The target was the urease accessory protein UreE from Gammaproteobacteria.

Target sequence: MIELVEVSAEATSQPDAFLSLPIDSRIKSRLKVVLDDGRDAGLFLPRGHILRGGEQLKSRCGGLVVEIRAASEQVSTVYCDDRHLLMRVAYHLGNRHVPLQVEAGWVRYQHDHVLDEMVEGLGARVTVETAPIEPEGGAYGGRSGGHHHHH

Starting minibinder: GNAEILAEIRRVEAAQRRVYKAIYRTQNMLAAMGGGGDPRLRARLERRLYILKQQFYALEDRKFALQERLQ

Predicted structure:
């Protein structure tokens, strides 16, 4: 079994393999996984590290580099041109401590019909779809997987 | 058998989701306090966060061990 033990400090344009994982798996530091090419692997990462798409992992032996992809999963997305309504949606989801991806013109959370009903009650339309999700990390201490620290 | 192992994996996953939500909430509460919050409340929340993280890591190890028992 391939053991993925280190988050690479430097990204290469030529990883040896890819690992597509949903967000519930990307928050875990110990997990049996299957690489996108079908090889069995295990995550043995530093505790508390959240994996983002584009981060690269190194194996314990053999120098294998594996790039993380955010797998598509069942999500609820609110596409909304009404800026005030979208702000209200994000505010109420945040009050419920919902991990939320926040973008210009839309927000996304893991599909949950109870949350969908709340959001629709605010007057927004919810689209249930299969797509990747990268929840905002600000409340989790600002961890930016593979991203630059500011100047 | 495998069916019993898979059922236990599902229970562990459900517990992991609950503990992660509690971690997320506790971190948000600490972030909202900033530097000006009550020190006693901050210390209680930090202790709670530590305990929750240890529970989450134990559940990770439990699930991994169960996955290794599948045939």
């Amino acid at each position: 079994m391939i053991e993925l033990v280190e988050v690479s400090a430097e990204a290469t344009s030529q990883p040896d393999a890819f690992l597509s994982l949903p967000i519930d798996s990307r928050i875990k530091s110990r997990l049996k996984v299957v690489l996108d090419d079908g090889r069995d692997a295990g995550l043995f990462l530093p505790r508390g590290h959240i994996l983002r798409g584009g981060e690269q992992l190194k194996s314990r032996c053999g120098g294998l580099v594996v790039e993380i992809r955010a797998a598509s999963e069942q999500v609820s997305t609110v596409y909304c041109d009404d800026r005030h309504l979208l702000m209200r949606v994000a505010y109420h989801l945040g009050n419920r401590h919902v991990p939320l991806q926040v973008e210009a013109g839309w927000v996304r959370y893991q599909h949950d019909h109870v949350l969908d009903e709340m959001v629709e009650g605010l007057g927004a339309r919810v689209t249930v779809e299969t797509a990747p999700i990268e929840p905002e990390g600000g409340a989790y201490g600002g961890r930016s997987g593979g991203h630059h620290h500011h100047h | 058998g495998n069916a019993e192992i898979l059922a236990e994996i599902r229970r562990v996953e459900a517990a992991q989701r609950r503990v992660y939500k509690a971690i997320y909430r506790t971190q948000n509460m600490l972030a909202a306090m900033g530097g000006g919050g009550d020190p006693r409340l901050r210390a209680r929340l930090e202790r709670r966060l530590y305990i929750l993280k240890q529970q989450f890591y134990a559940l990770e190890d439990r699930k991994f061990a169960l996955q290794e028992r599948l045939q």

All structures and outcomes described here were computed, and none was measured.

Round 1 tried Q67I on the binder's second helix, where Gln67 lay against target Lys32 and hydrogen-bonded to its backbone. The mutation was strongly disfavored by the calculation. The variant could not be placed reliably on the target, so its contacts were unknown, but isoleucine has no side-chain amide, and losing the hydrogen bond was a plausible cause.

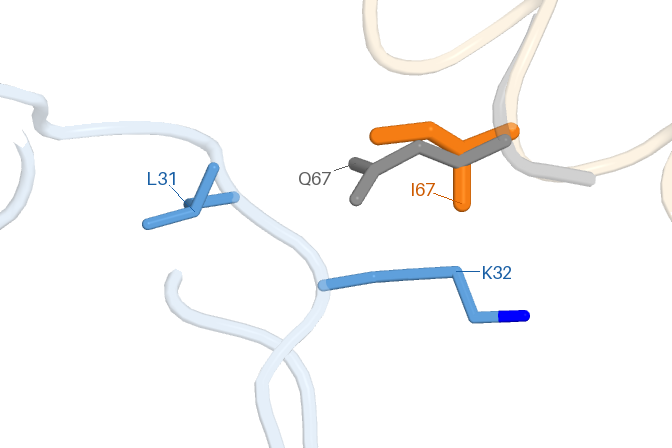
Q67I is overlaid on the earlier pose near target Leu31 and Lys32, with the old side chain gray, the new one orange and target residues blue. Dashes in these pictures mark polar contacts in a single prediction; the text follows the consensus of the predictions, so the two can differ.

Round 2 made D61P, replacing a second-helix aspartate that formed a salt bridge with target Arg47. The variant ranked far lower than the incumbent, still the starting design, and no trustworthy binding arrangement emerged. Proline both removes the charge and tends to disrupt a helix, and either effect could have been responsible.

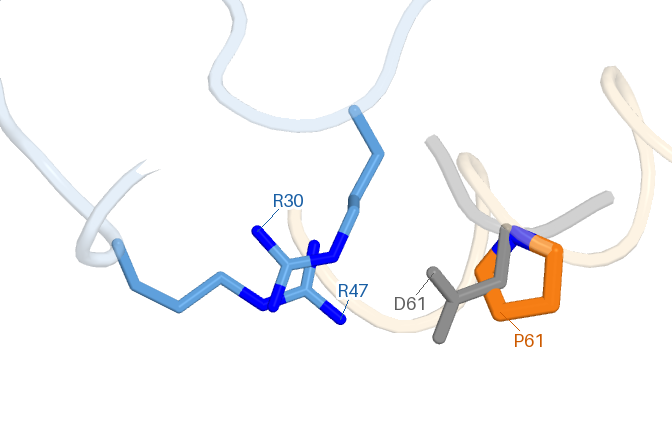
D61P is overlaid on the earlier pose beside target Arg30 and Arg47.

Round 3 brought K21R/Y24Q to the first helix. Binder Lys21 had no stable partner, while Tyr24 rested against target His97, Val98 and Pro99. The pair was predicted to be deleterious. Arg21 found no partner either, Gln24 only grazed Pro99, and binder Phe56 lost contact with target Lys28. Removal of the broad aromatic ring seemed the likelier cause, although the mutations were not separated.

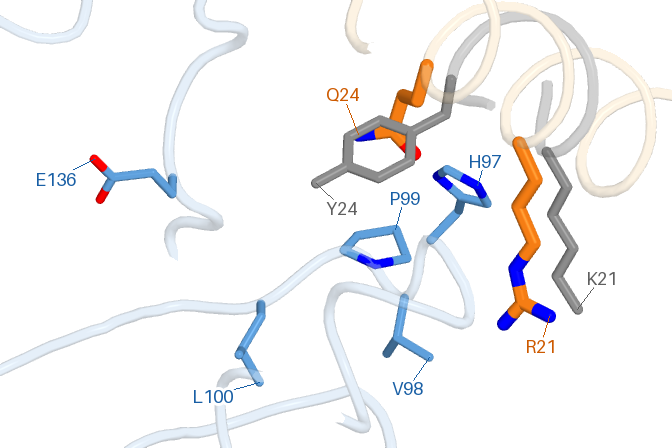
K21R/Y24Q is shown with target His97, Val98, Pro99, Leu100 and Glu136.

In round 4, Y24E alone replaced the tyrosine covering target His97, Val98 and Pro99. It was far inferior by the score, and its placement on the target was uncertain. Glutamate probably could not reproduce the ring's packing, and holding a charge against valine and proline would mean shedding water for little return.

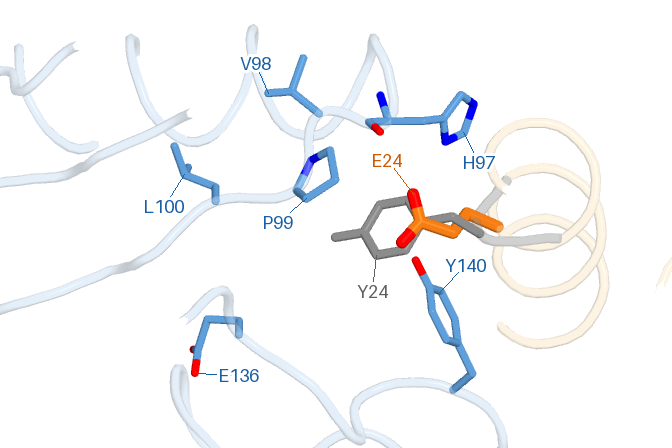
Y24E appears with target residues including His97, Val98, Pro99 and Glu136.

Round 5 tested Q16E/Q27E on the first helix. Binder Gln16 touched and hydrogen-bonded to target Lys28, and binder Gln27 leaned on target Tyr140. The variant ranked higher and became the incumbent. Both glutamates preserved the packing, and Glu16 now formed a salt bridge with Lys28. That charge pairing offered the simplest explanation, but neither mutation could be credited individually.

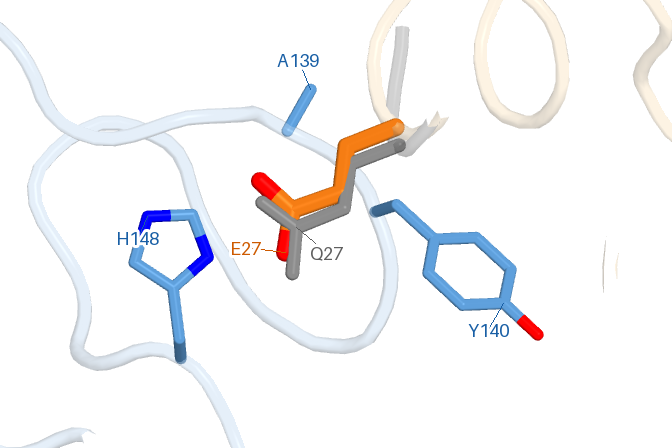
Q27E is shown near target Ala139, Tyr140 and His148.

Round 6 introduced R25L, at a first-helix arginine lying against target His97. The calculation disfavored it. Leu25 still reached His97, but a hydrogen bond between binder Glu46 and target Tyr140 disappeared. Arginine may have helped position this part of the interface, since the local contact alone did not explain the result.

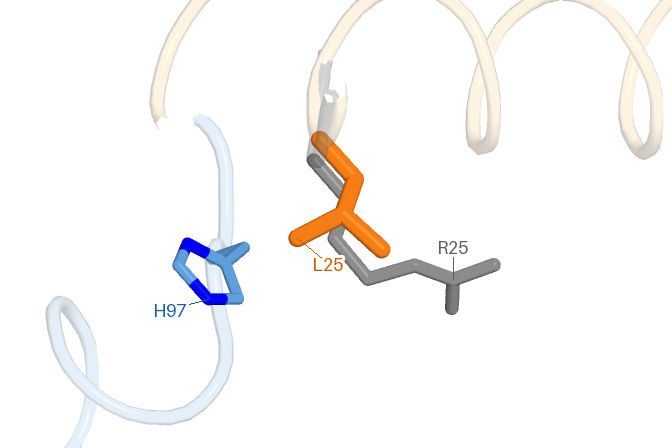
R25L is shown beside target His97.

Round 7 made E68M near the end of the second helix, where Glu68 only brushed target Met1 and Lys32. The mutation was predicted to be beneficial and was carried forward. Met68 settled against Met1, suggesting that a flexible, nonpolar side chain used this surface better than a water-loving carboxylate had.

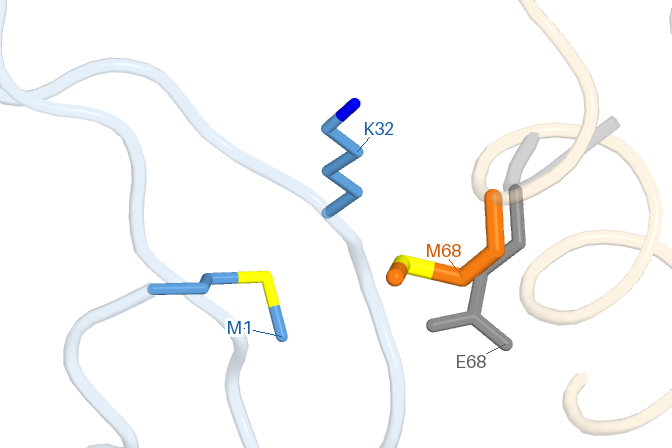
E68M appears with target Met1 and Lys32.

Round 8 exchanged that methionine, then in contact with target Met1, through M68R. This ranked lower than the incumbent. Arg68 held no lasting contact with the target. With both charged residues faring worse than methionine, the position appeared to reward nonpolar packing more than length alone.

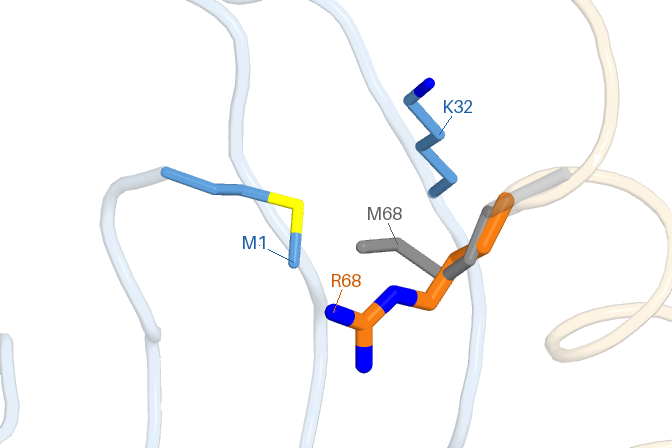
M68R appears with target Met1 and Lys32.

Round 9 tried Y24Q/E27Q, altering the binder tyrosine on target His97, Val98 and Pro99 and the binder glutamate on target Tyr140. The combination was inferior by the score. Gln24 and Gln27 merely skimmed Pro99 and Tyr140, respectively. Binder Leu49 also lost its packing with Tyr140, as did binder Lys63 with target Leu31. Every variant lacking Tyr24 had fallen behind, which pointed to the ring, though E27Q may have contributed.

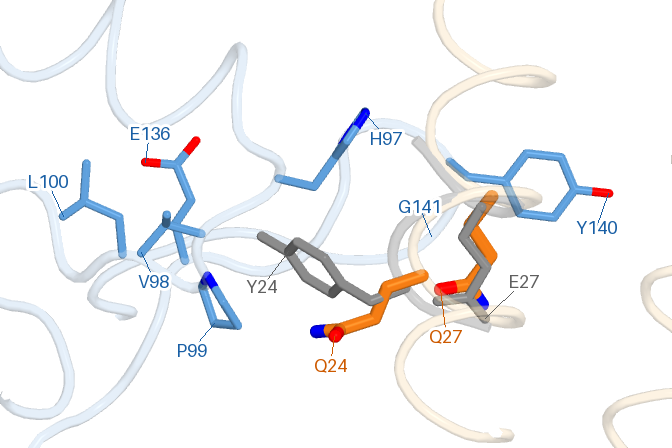
Y24Q/E27Q is shown with target residues including His97, Val98, Pro99 and Tyr140.

Round 10 made K63Q on the second helix. Binder Lys63 touched target Leu31 and sat near target Lys28, another positive charge. The calculation favored the mutation, and it joined the incumbent. Gln63 kept the Leu31 contact and hydrogen-bonded to Lys28. Trading repulsion for a hydrogen bond apparently outweighed the packing lost elsewhere, between binder Tyr24 and target Val98 and between binder Phe56 and Lys28.

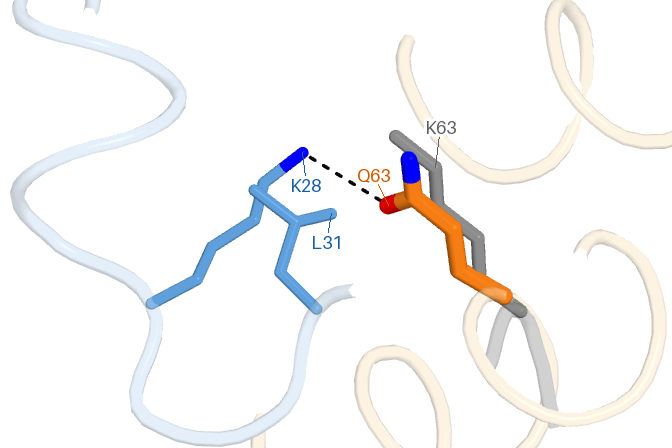
K63Q is shown beside target Lys28 and Leu31.

Round 11 tested R42K/I51R, at two second-helix positions with no consistent target contact. The pair was predicted to be neutral, and the incumbent stayed. Neither Lys42 nor Arg51 engaged the target, which probably explained why even an added charge mattered little.

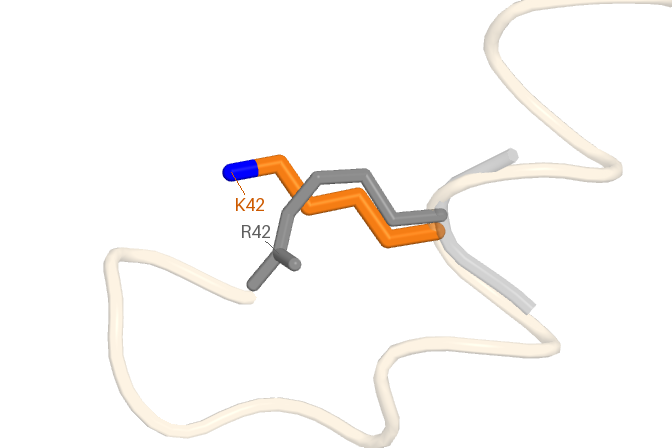
R42K is shown with no target residue close enough to draw.

Round 12 combined E27Q/N28H on the first helix, where Glu27 lay against target Tyr140 and Asn28 hydrogen-bonded to target His97. The variant ranked about level with the incumbent and was not kept. Gln27 retained its contact, His28 both hydrogen-bonded to and packed against His97, and binder Tyr24 regained target Val98. The replacements seemed to do the same jobs, although opposing effects could have canceled.

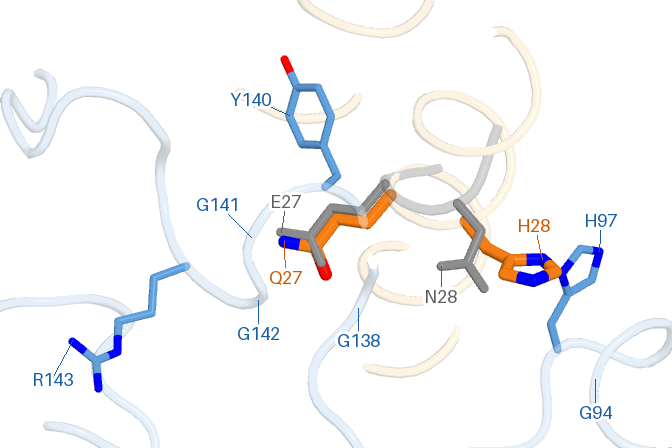
E27Q/N28H appears among target residues including His97, Gly138 and Tyr140.

Round 13 applied E60Q to the second helix. Binder Glu60 touched target Lys28 and Ser29, hydrogen-bonded to the side chain and backbone of Ser29, and formed a salt bridge with target Arg47. The calculation had no clear preference, so glutamate remained. Gln60 kept the Lys28 contact and the Ser29 hydrogen bonds, and also hydrogen-bonded to Arg47 and the backbone of target Arg30. These bonds may have offset the loss of the salt bridge and of some packing, including that of binder Phe64 against Arg30.

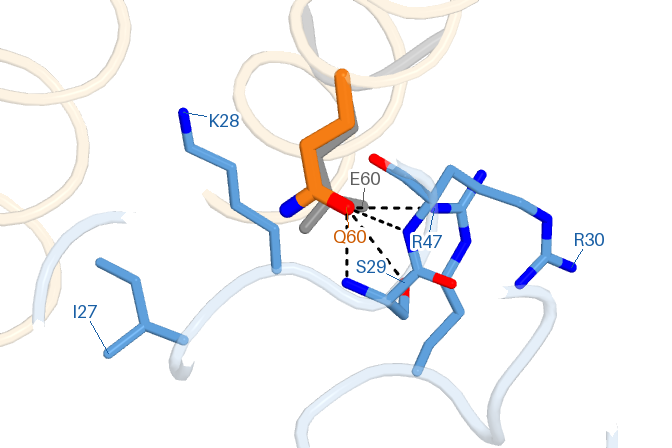
E60Q is shown with target Ile27, Lys28, Ser29, Arg30 and Arg47.

Round 14 made L30K, at a first-helix leucine resting on target Tyr140. It was about equal by the score and was set aside. Lys30 had no steady partner, binder Ala31 left target Ala139, and binder Glu46 and Leu49 lost their contacts with Tyr140, while binder Tyr24 recovered target Val98. The contacts did not readily explain so little change.

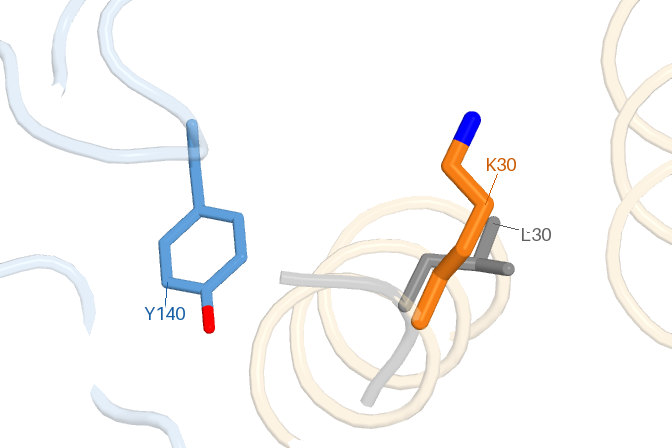
L30K is shown near target Tyr140.

In round 15, L30W replaced the same leucine beside target Tyr140 with a large aromatic residue. This too was predicted to be neutral, leaving the incumbent in place. Trp30 made no persistent contact, and binder Ala31, Glu46 and Leu49 lost the same interactions as before. Tolerance of such different side chains suggested that this cluster added little to predicted binding.

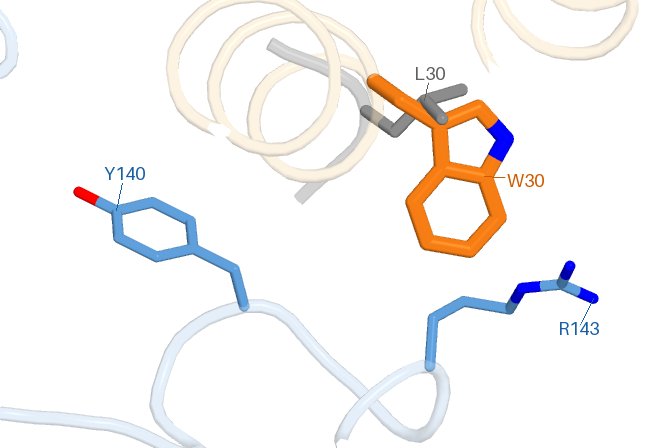
L30W is shown near target Tyr140 and Arg143.

Round 16 changed both helices with R17D/F64I. Binder Arg17 touched target Asp24, and binder Phe64 nestled against target Arg30, Leu31, Lys32 and Phe44. The ranking was essentially unchanged, and the pair was not adopted. Asp17 put a negative charge near Asp24, while Ile64 kept all of phenylalanine's partners. Binder Tyr24 gained packing with target Val98, and binder Glu60 with Arg30, which may have balanced any repulsion.

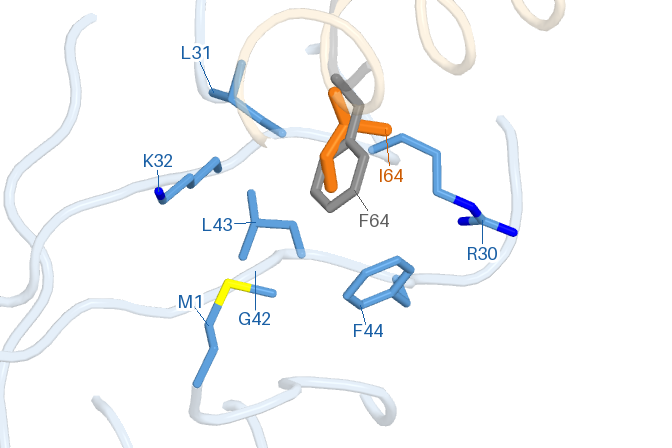
F64I appears among target residues including Arg30, Leu31, Lys32 and Phe44.

The best design overall carried Q16E/Q27E/K63Q/E68M. It ranked far higher than the starting design, and its interface was predicted with confidence.

Final sequence: GNAEILAEIRRVEAAERRVYKAIYRTENMLAAMGGGGDPRLRARLERRLYILKQQFYALEDRQFALQMRLQ

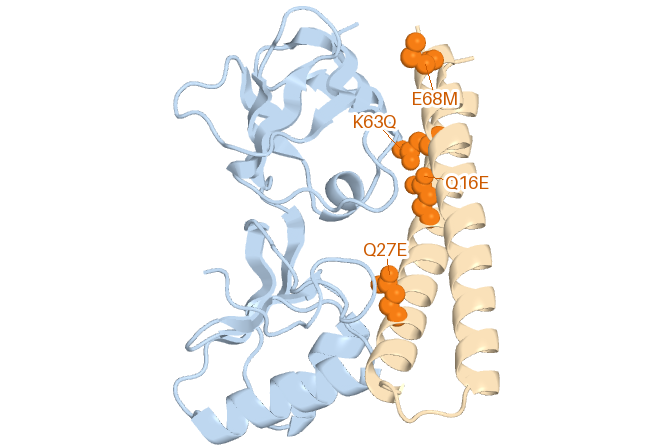
The whole final complex is shown with the target pale blue, the binder pale orange and the side chains that differ from the start as orange spheres.

Taken together, the predictions favored a binder that met the target's positive charges with acidic or neutral polar groups. Target Lys28 was best served by glutamate at binder position 16, tested only alongside Q27E, and by glutamine at 63. Target Arg47 paired with binder Asp61 and Glu60, although a hydrogen-bonding glutamine did about as well at 60. Along the target strand containing Leu31 and Lys32, the favored design had glutamine at 67 to bond with the backbone and a hydrophobic residue at 64, with methionine at 68 reaching target Met1.

On the binder's first helix, the predictions favored tyrosine at 24 against target His97 and Pro99, and arginine over leucine at 25. Position 30 was tolerant, as were 42 and 51 when changed together. The choices to avoid, by these calculations, were glutamine or glutamate at 24, proline within the helix at 61, lysine at 63 beside target Lys28, isoleucine in place of the hydrogen bond at 67, and a charged side chain at 68.